A histidine on an exposed helix marks one side of the binding site on the target, a ribosomal protein eL8/eL30/eS12/Gadd45 domain-containing protein from Bacilli. From there the site runs across a strand edge to the C-terminal helix and tail. The binder is a 120-residue nanobody (VHH). All structures here are models, so every effect on binding is a prediction rather than a measurement.

Target sequence: MHDNRQKVLNLLGLARRANKLVTGQDLVLAAIRKQKVALVFLAHDGGASSQKKFTDKAHFYQIPLVTDFTRDELTNATGMARSVIGVNDQGFAKQMKAYLRKQEDDT

Starting nanobody: QVQLVESGGGMVQPGGSLRLSCAASGFTFRSFGMSWVRRAPGKGPEWVSTIYAYPDHTDYADSVKGRFTISRDNAKNTLYLQMNSLKPEDTALYYCAKRSILYPFYYSYWGQGTQVTVSS

In silico complex, binder last:
């Protein structure tokens, strides 16, 4: 049950070391608008205005948005203190989505 | 089959309280974030509150902060909404919704809803 969650966090660490992440609120928002990000992680404890802003933009541009992780979890996985992280590599994003879909499909 | 059944609605005077329940089945309840969404007469759906699966962090629409409390009982597969200091503008059909992991701005499954009416 927790295996898929940890596998996603491990992949975030690998993607960071491979320079396949976009970080910084302005840069992630720009990547969403330009469709240059495949998946966005937004910590659910990262502040109300950030939550609304990123959720609305991900909705408008139809970018998958994962809010199931805390800021601490994202920070520990990537080694960067961030509330929002974009994955700009299709391979990493595909594998992360596969693990997340397995969790959703366990209904 | 995912099933969500809301209950606890009714008529109440302004300033009153109600507690809504949502019985969930057909999925691993503890693994998913859950939301309450409401639909007032003649209006589209409005998000009210979310409780996340881990940790059980909560979030609220500005219009209900301080008055509503979302909670869950994973042993009973039940979601709750405690509504205090109710106002006429809280009148709506209230739905329990299972959150999508990849598209949380859409809700994959909804209950039938429970009516809350706040009027003198």
């Amino acid at each position: 049950m927790h295996d898929n969650r940890q596998k996603v966090l491990n992949l975030l660490g690998l993607a960071r070391r491979a320079n396949k992440l976009v970080t910084g609120q302005d840069l992630v928002l720009a990547a969403i608008r330009k469709q240059k990000v495949a998946l966005v992680f937004l910590a659910h404890d990262g502040g109300a205005s950030s939550q609304k802003k990123f959720t609305d933009k991900a909705h408008f541009y139809q970018i998958p948005l994962v809010t199931d992780f805390t800021r601490d979890e994202l920070t520990n996985a990537t080694g960067m203190a961030r509330s929002v992280i974009g994955v700009n590599d299709q391979g990493f994003a595909k594998q992360m989505k596969a693990y997340l879909r397995k969790q959703e499909d366990d209904t | 089959q995912v099933q969500l059944v809301e209950s606890g609605g009714g008529m109440v005077q302004p300033g009153g309280s109600l507690r809504l329940s949502c019985a969930a089945s057909g999925f691993t309840f503890r693994s998913f974030g859950m939301s309450w969404v409401r639909r007032a007469p003649g209006k589209g759906p409005e998000w009210v509150s979310t409780i996340y699966a881990y940790p059980d962090h909560t979030d609220y629409a500005d219009s209900v902060k301080g008055r509503f409390t979302i909670s869950r009982d994973n042993a009973k597969n039940t979601l709750y909404l405690q509504m205090n200091s109710l106002k006429p503008e809280d009148t709506a059909l209230y739905y329990c919704a299972k959150r999508s992991i990849l598209y949380p701005f859409y809700y994959s499954y909804w209950g039938q809803g429970t009516q809350v009416t706040v009027s003198s």

Numbering is sequential along each chain and follows no antibody scheme. In the starting design, CDR3 spans the site: its Ile101 and Leu102 lie against the target's C-terminal helix, Tyr103 and Pro104 follow the strand edge, and Phe105 and Tyr106 meet the histidine, target His59. CDR2 sits by target His44, and CDR1 by the tail. Each mutant is built on and compared with the reference, the best design up to that point.

Applied to the starting design, F105H+Y106L is predicted to strongly disfavor binding. In the reference, binder Phe105 rests on target Thr55, Ala58 and His59, while binder Tyr106 lies against target His59 and hydrogen-bonds to Gln62. The mutant cannot be placed reliably on the target. Both side chains shrink and leucine has no hydroxyl, so either change could be responsible.

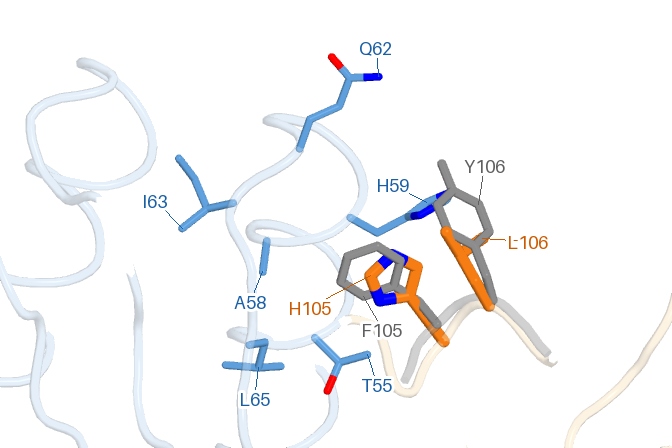
F105H+Y106L near target Thr55, Ala58, His59 and Gln62, with old side chains gray, new ones orange and target residues blue. Dashes in these pictures mark polar contacts in a single prediction; some don't hold up in repeat predictions, and the text doesn't count them.

Predicted affinity after F105G is sharply reduced. Glycine removes the whole ring that covers target Thr55, Ala58 and His59, and no dependable binding geometry emerges. The lost helix contact is a likely cause, although added flexibility in CDR3 may contribute.

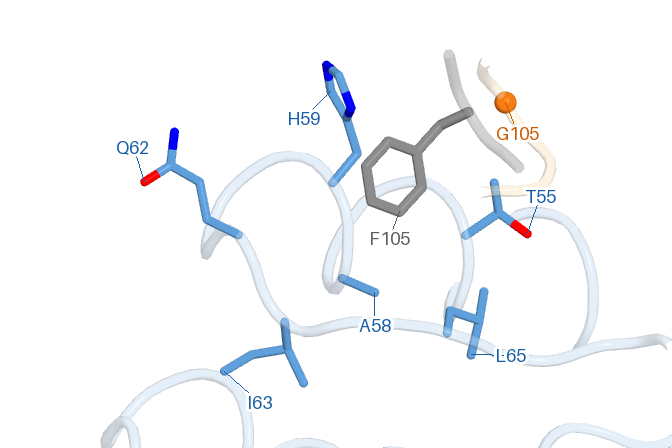
F105G beside target Thr55, Ala58 and His59.

With P104V+F105Q, the modeled complex seems about as tightly bound. Binder Val104 keeps proline's contact with target Leu65, adds a backbone hydrogen bond to it and reaches target Thr67. Binder Gln105 gives up target Thr55 but stays against Ala58 and His59, and hydrogen-bonds to the backbone of Ala58 and Ile63. Nearby, a backbone bond to target Leu65 passes from binder Leu102 to Tyr103. Gains and losses appear to cancel, and the reference stands.

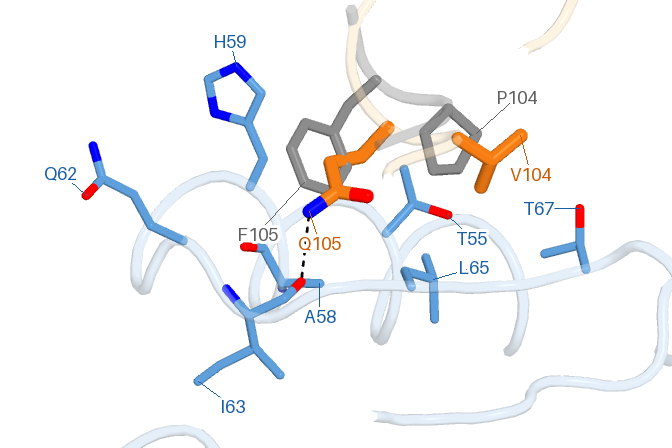
P104V+F105Q with target Ala58, His59, Ile63, Leu65 and Thr67.

Y52N+S100G is expected to disfavor binding heavily. Binder Tyr52 in CDR2 normally leans on target His44 and Thr67, whereas binder Ser100 only grazes target Glu104. The mutant has no trustworthy placement. Loss of the aromatic contact and a looser CDR3 backbone are both plausible causes, and this pair does not separate them.

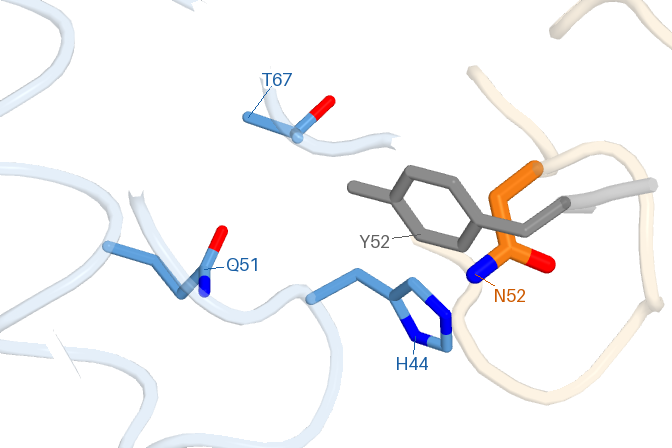
Y52N among target His44, Gln51 and Thr67.

Computed affinity after F105H alone is greatly reduced. The phenyl ring's fit against target Thr55, Ala58 and His59 gives way to an uncertain pose, even with binder Tyr106 intact. This change is therefore enough to account for the first mutant's result. A ring as such seems insufficient here, perhaps because imidazole is smaller and holds its polar atoms where they find no partners.

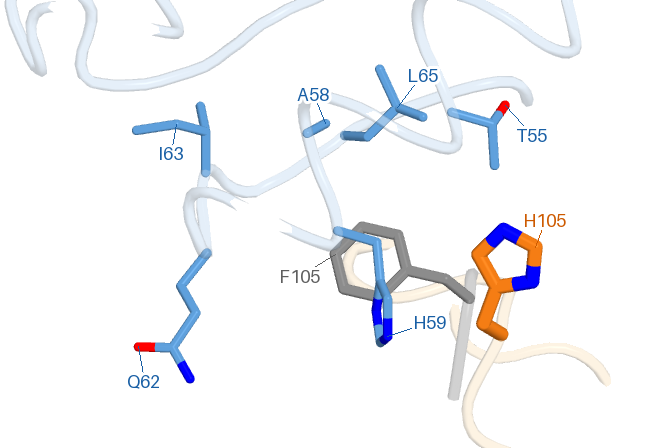
F105H facing target Thr55, Ala58, His59 and Ile63.

With F32Y+L102G, the modeled complex seems far more loosely bound. Binder Leu102 ordinarily nestles among target Pro64, Lys97, Leu100 and Arg101 and pairs its backbone with Leu65, while binder Phe32 touches target Glu104. No clear pose is found for the mutant. Glycine would leave that largely aliphatic hollow empty, but an effect of the new hydroxyl at position 32 cannot be excluded.

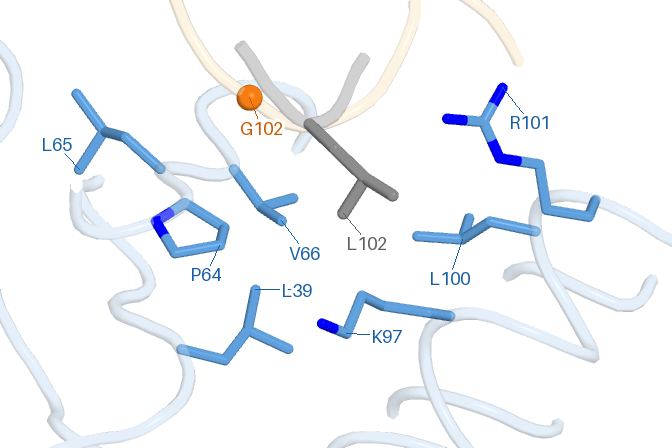
L102G surrounded by target Pro64, Leu65, Lys97, Leu100 and Arg101.

Applied to the reference, F32T+F105V is predicted to disfavor binding by a wide margin. Short, branched side chains replace the rings that meet target Glu104 and the His59 helix, and the nanobody's position becomes uncertain. Valine may lack the reach needed at binder position 105, though its effect is not isolated.

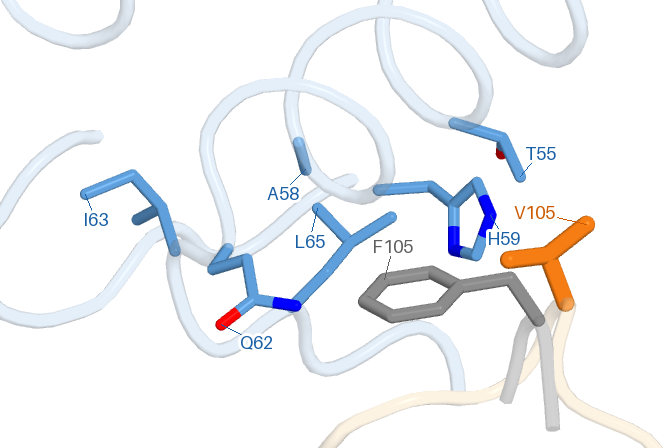
F105V opposite target Thr55, Ala58 and His59.

Predicted affinity after A53P+S108K is improved. Neither binder position holds a steady target contact before or after, and the contact gained is a hydrogen bond from binder Tyr52 to target Thr67. Proline may stiffen CDR2, and lysine may complement the target's acidic C-terminal end, but direct contacts do not explain the gain. Both changes enter the reference.

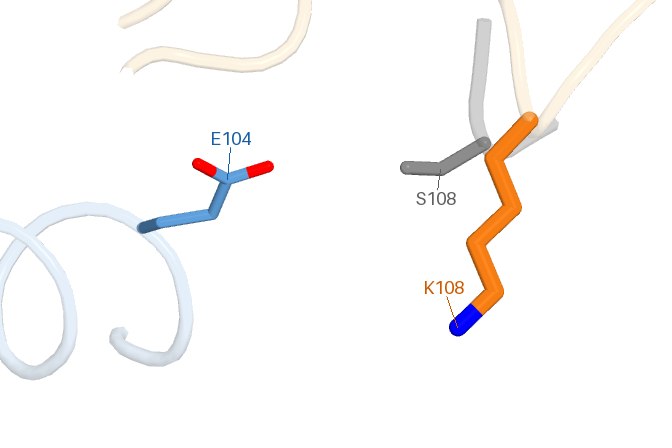
S108K shown with target Glu104.

With F32M+F105Y, the modeled complex seems more tightly bound. Binder Tyr105 keeps a six-membered ring against target Ala58 and His59 and adds a hydrogen bond to the backbone of Ile63. Binder Met32 touches target Gln103 as well as Glu104. Elsewhere, binder Lys108 forms a salt bridge with target Glu104, while binder Tyr52 and Arg99 lose their bonds to target Thr67. Either change could supply the benefit, and both are carried forward.

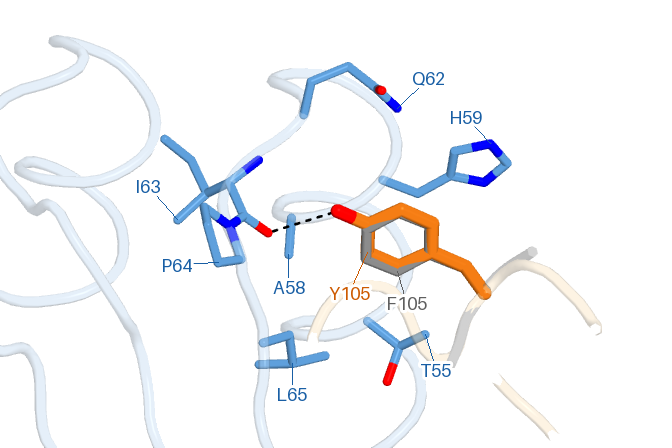
F105Y alongside target Ala58, His59 and Ile63.

F27Y+Y106W is computed to strongly disfavor binding. Binder Trp106 still touches target Gln62 but loses tyrosine's hydrogen bond to it and the contact with His59. Binder position 27 merely trades a glancing contact with target Glu104 for one with Thr107. New hydrogen bonds from binder Thr28 to the target's tail evidently do not compensate. The contacts point toward position 106 without proving it responsible.

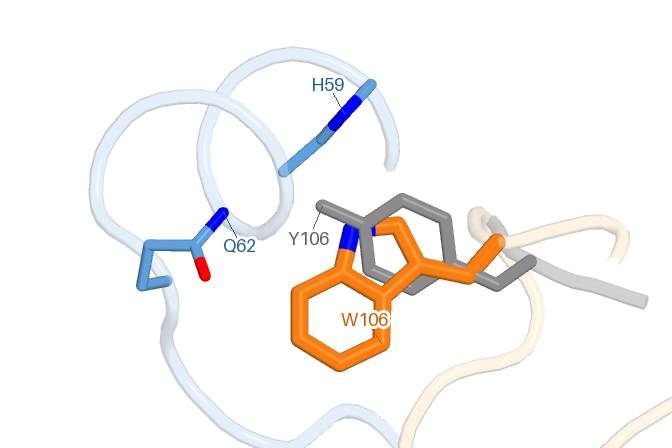
Y106W next to target His59 and Gln62.

Expected affinity after S100D+I101R is reduced. Binder Asp100 forms a salt bridge with target Arg101, and the binder's new Arg101 forms another with target Asp68. However, target Glu104 loses its packing and backbone hydrogen bond with binder position 101, along with its salt bridge to binder Lys108. Exposed ion pairs often repay little of their desolvation cost, which may make this a poor exchange.

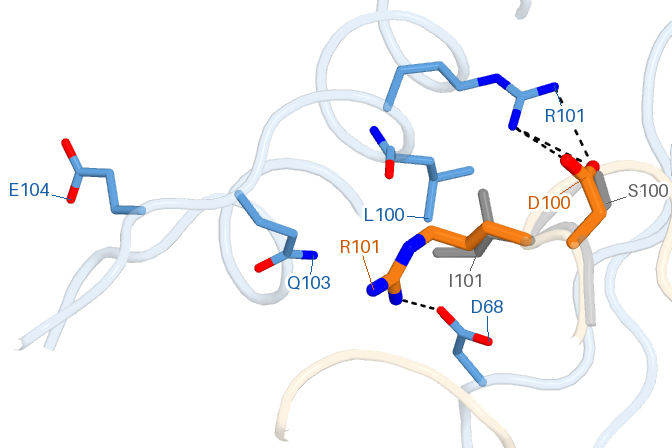
S100D+I101R with target Asp68, Leu100, Arg101 and Glu104.

With R99K+I101Y, the predicted complex seems much more loosely bound. Binder Lys99 bonds to target Thr67 and Asp68, where arginine only brushes Glu104, and binder Tyr101 retains isoleucine's partners. The backbone bond to target Leu65 shifts from binder Leu102 to Tyr103, and the binder's Lys108 salt bridge disappears. The bulkier ring may displace the loop, but the contacts do not explain so large a loss.

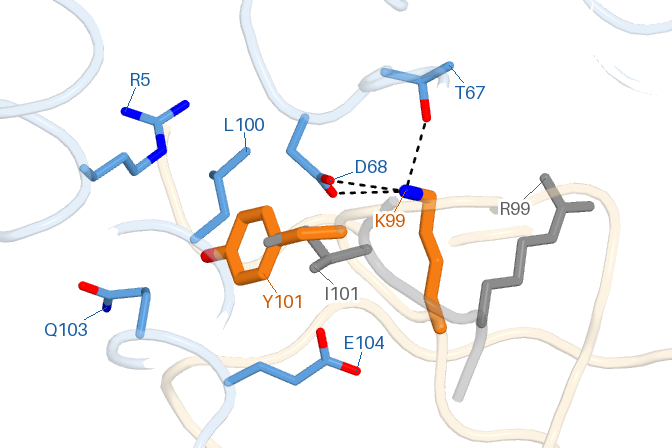
R99K+I101Y near target Thr67, Asp68, Leu100 and Glu104.

Applied to the reference, M32F is predicted to be roughly binding-neutral. The restored phenylalanine keeps target Glu104 and releases Gln103, while binder Tyr52 and Arg99 regain their hydrogen bonds to target Thr67. Because this reversal costs little, the earlier gain from F32M+F105Y probably comes mainly from Tyr105. The reference keeps Met32.

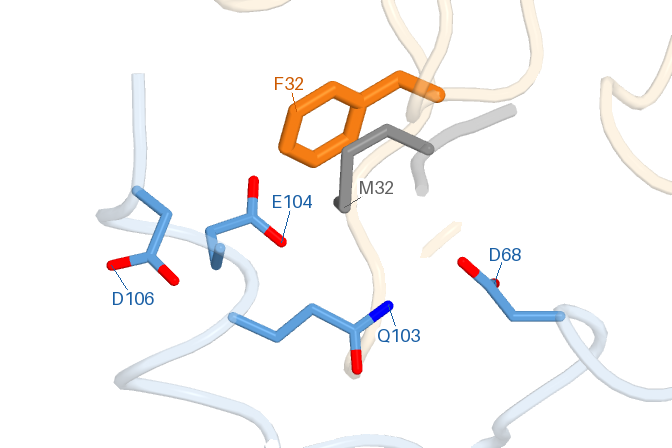
M32F beside target Gln103 and Glu104.

Modeled affinity after T28S+Y103Q is steeply reduced. In the reference, binder Thr28 makes only marginal contact with target Gln103, and binder Tyr103 lies over target Pro64. The mutant settles into no reliable arrangement. Aromatic rings stack well on proline, so losing that pairing is a reasonable explanation, although neither change is tested alone.

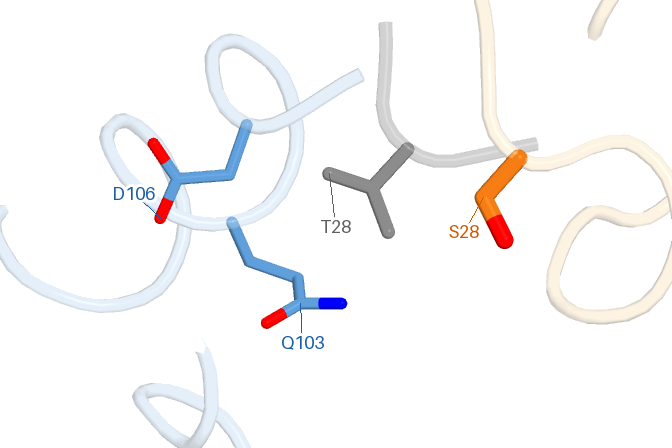
T28S with target Gln103 and Asp106.

With Y106H, the computed complex seems more loosely bound. Binder His106 preserves a hydrogen bond to target Gln62 but lacks tyrosine's close fit against His59 and Gln62. This single change suggests that the polar bond is only part of what the position contributes, and that the ring's contact surface also matters.

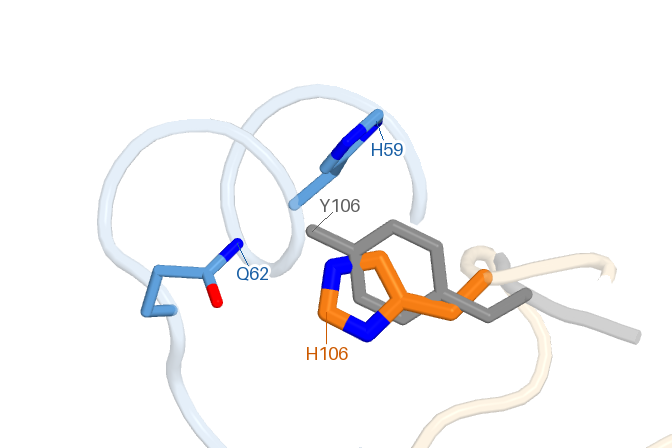
Y106H facing target His59 and Gln62.

P104W is predicted to disfavor binding severely. Binder Trp104 maintains the contact with target Leu65 and extends to Thr55, so the contacts alone do not account for the result. Since valine is tolerated here alongside F105Q, proline itself seems dispensable. The large indole more likely strains the loop's fit along the strand edge.

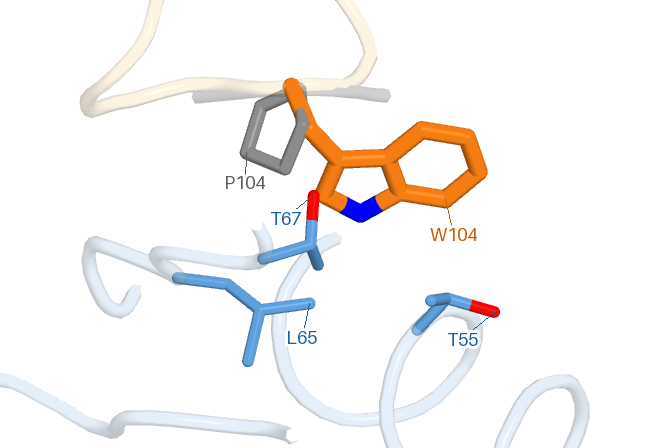
P104W among target Thr55, Leu65 and Thr67.

Predicted affinity after P55S is improved. Binder Pro55 rests against target Thr70, whereas serine hydrogen-bonds to target His44. Binder Pro53 also settles against target Asp68, and binder Arg99 and Thr28 bond to target Thr67 and the Asp106 backbone, respectively, although the binder's Lys108 salt bridge is among the contacts lost. A small polar residue appears to suit this polar patch of target loops. The mutant becomes the reference.

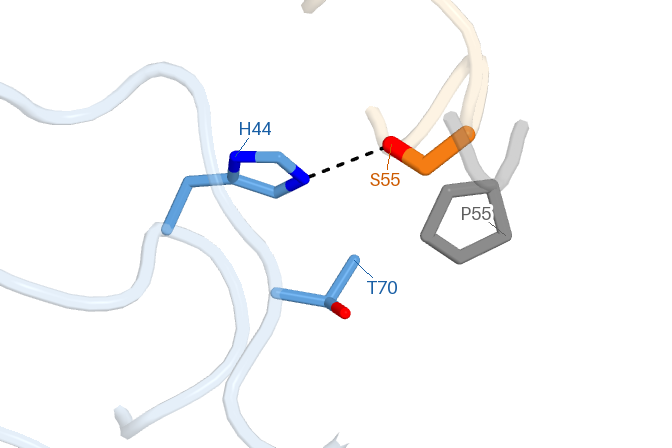
P55S near target His44 and Thr70.

With Y52L, the modeled complex seems far more loosely bound. Binder Leu52 still touches target His44 and now meets Asp68, but binder Pro53 leaves that aspartate and binder Ser55 loses its hydrogen bond to the histidine. The flat tyrosine ring may hold CDR2 in an arrangement that a branched aliphatic side chain cannot support.

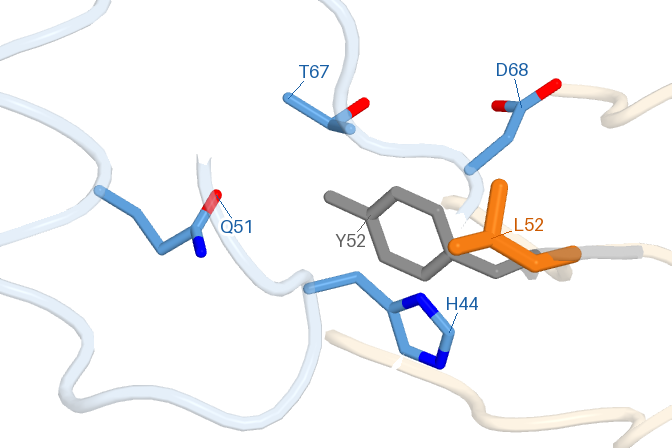
Y52L with target His44, Thr67 and Asp68.

Applied to the reference, Y105P+Y106E is expected to strongly disfavor binding. Together the binder's two tyrosines cover target Thr55, Ala58, His59 and Leu65 and hydrogen-bond to Gln62 and the Ile63 backbone. Neither replacement keeps a stable target contact. Proline restricts the backbone and glutamate puts a charge where a ring was, and the combination apparently releases this end of CDR3.

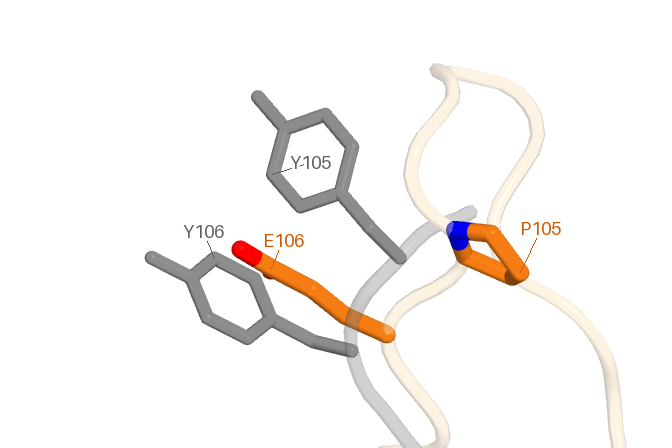
Y105P+Y106E with the old binder laid onto the new pose and no target residue close enough to be drawn.

The best design overall is the P55S mutant, which carries F32M+A53P+P55S+F105Y+S108K and is predicted to bind far better than the starting nanobody.

Final sequence: QVQLVESGGGMVQPGGSLRLSCAASGFTFRSMGMSWVRRAPGKGPEWVSTIYPYSDHTDYADSVKGRFTISRDNAKNTLYLQMNSLKPEDTALYYCAKRSILYPYYYKYWGQGTQVTVSS

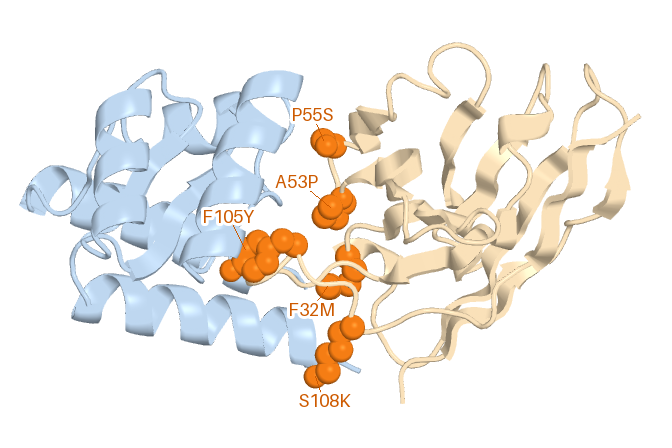
The whole final complex, with the target pale blue, the binder pale orange and side chains that differ from the start as orange spheres.

The predictions favor a binder whose CDR3 pairs its backbone with target Leu65 and covers the helices on either side. At binder position 105, tyrosine does best, apparently by combining contact with target Ala58 and His59 with a hydrogen bond to the Ile63 backbone. Phenylalanine also serves, as does glutamine in the company of Val104. Binder position 106 favors tyrosine against target His59 and Gln62, and position 104 a compact side chain. Paired changes suggest, less firmly, keeping the binder's aliphatic Ile101 and Leu102 against the C-terminal helix and its aromatic Tyr103 over target Pro64.

In CDR2, the models favor Tyr52 and a small polar Ser55 around target His44. Binder Pro53 and Lys108 help as a pair, and position 32 accepts methionine or phenylalanine. The binder changes to avoid are glycine or histidine at 105, histidine at 106, tryptophan at 104 and leucine at 52. Added salt bridges to target Asp68 bring no predicted gain in the mutants that replace binder Ile101, so polar bonds look most useful where they leave the existing aromatic and aliphatic fit in place.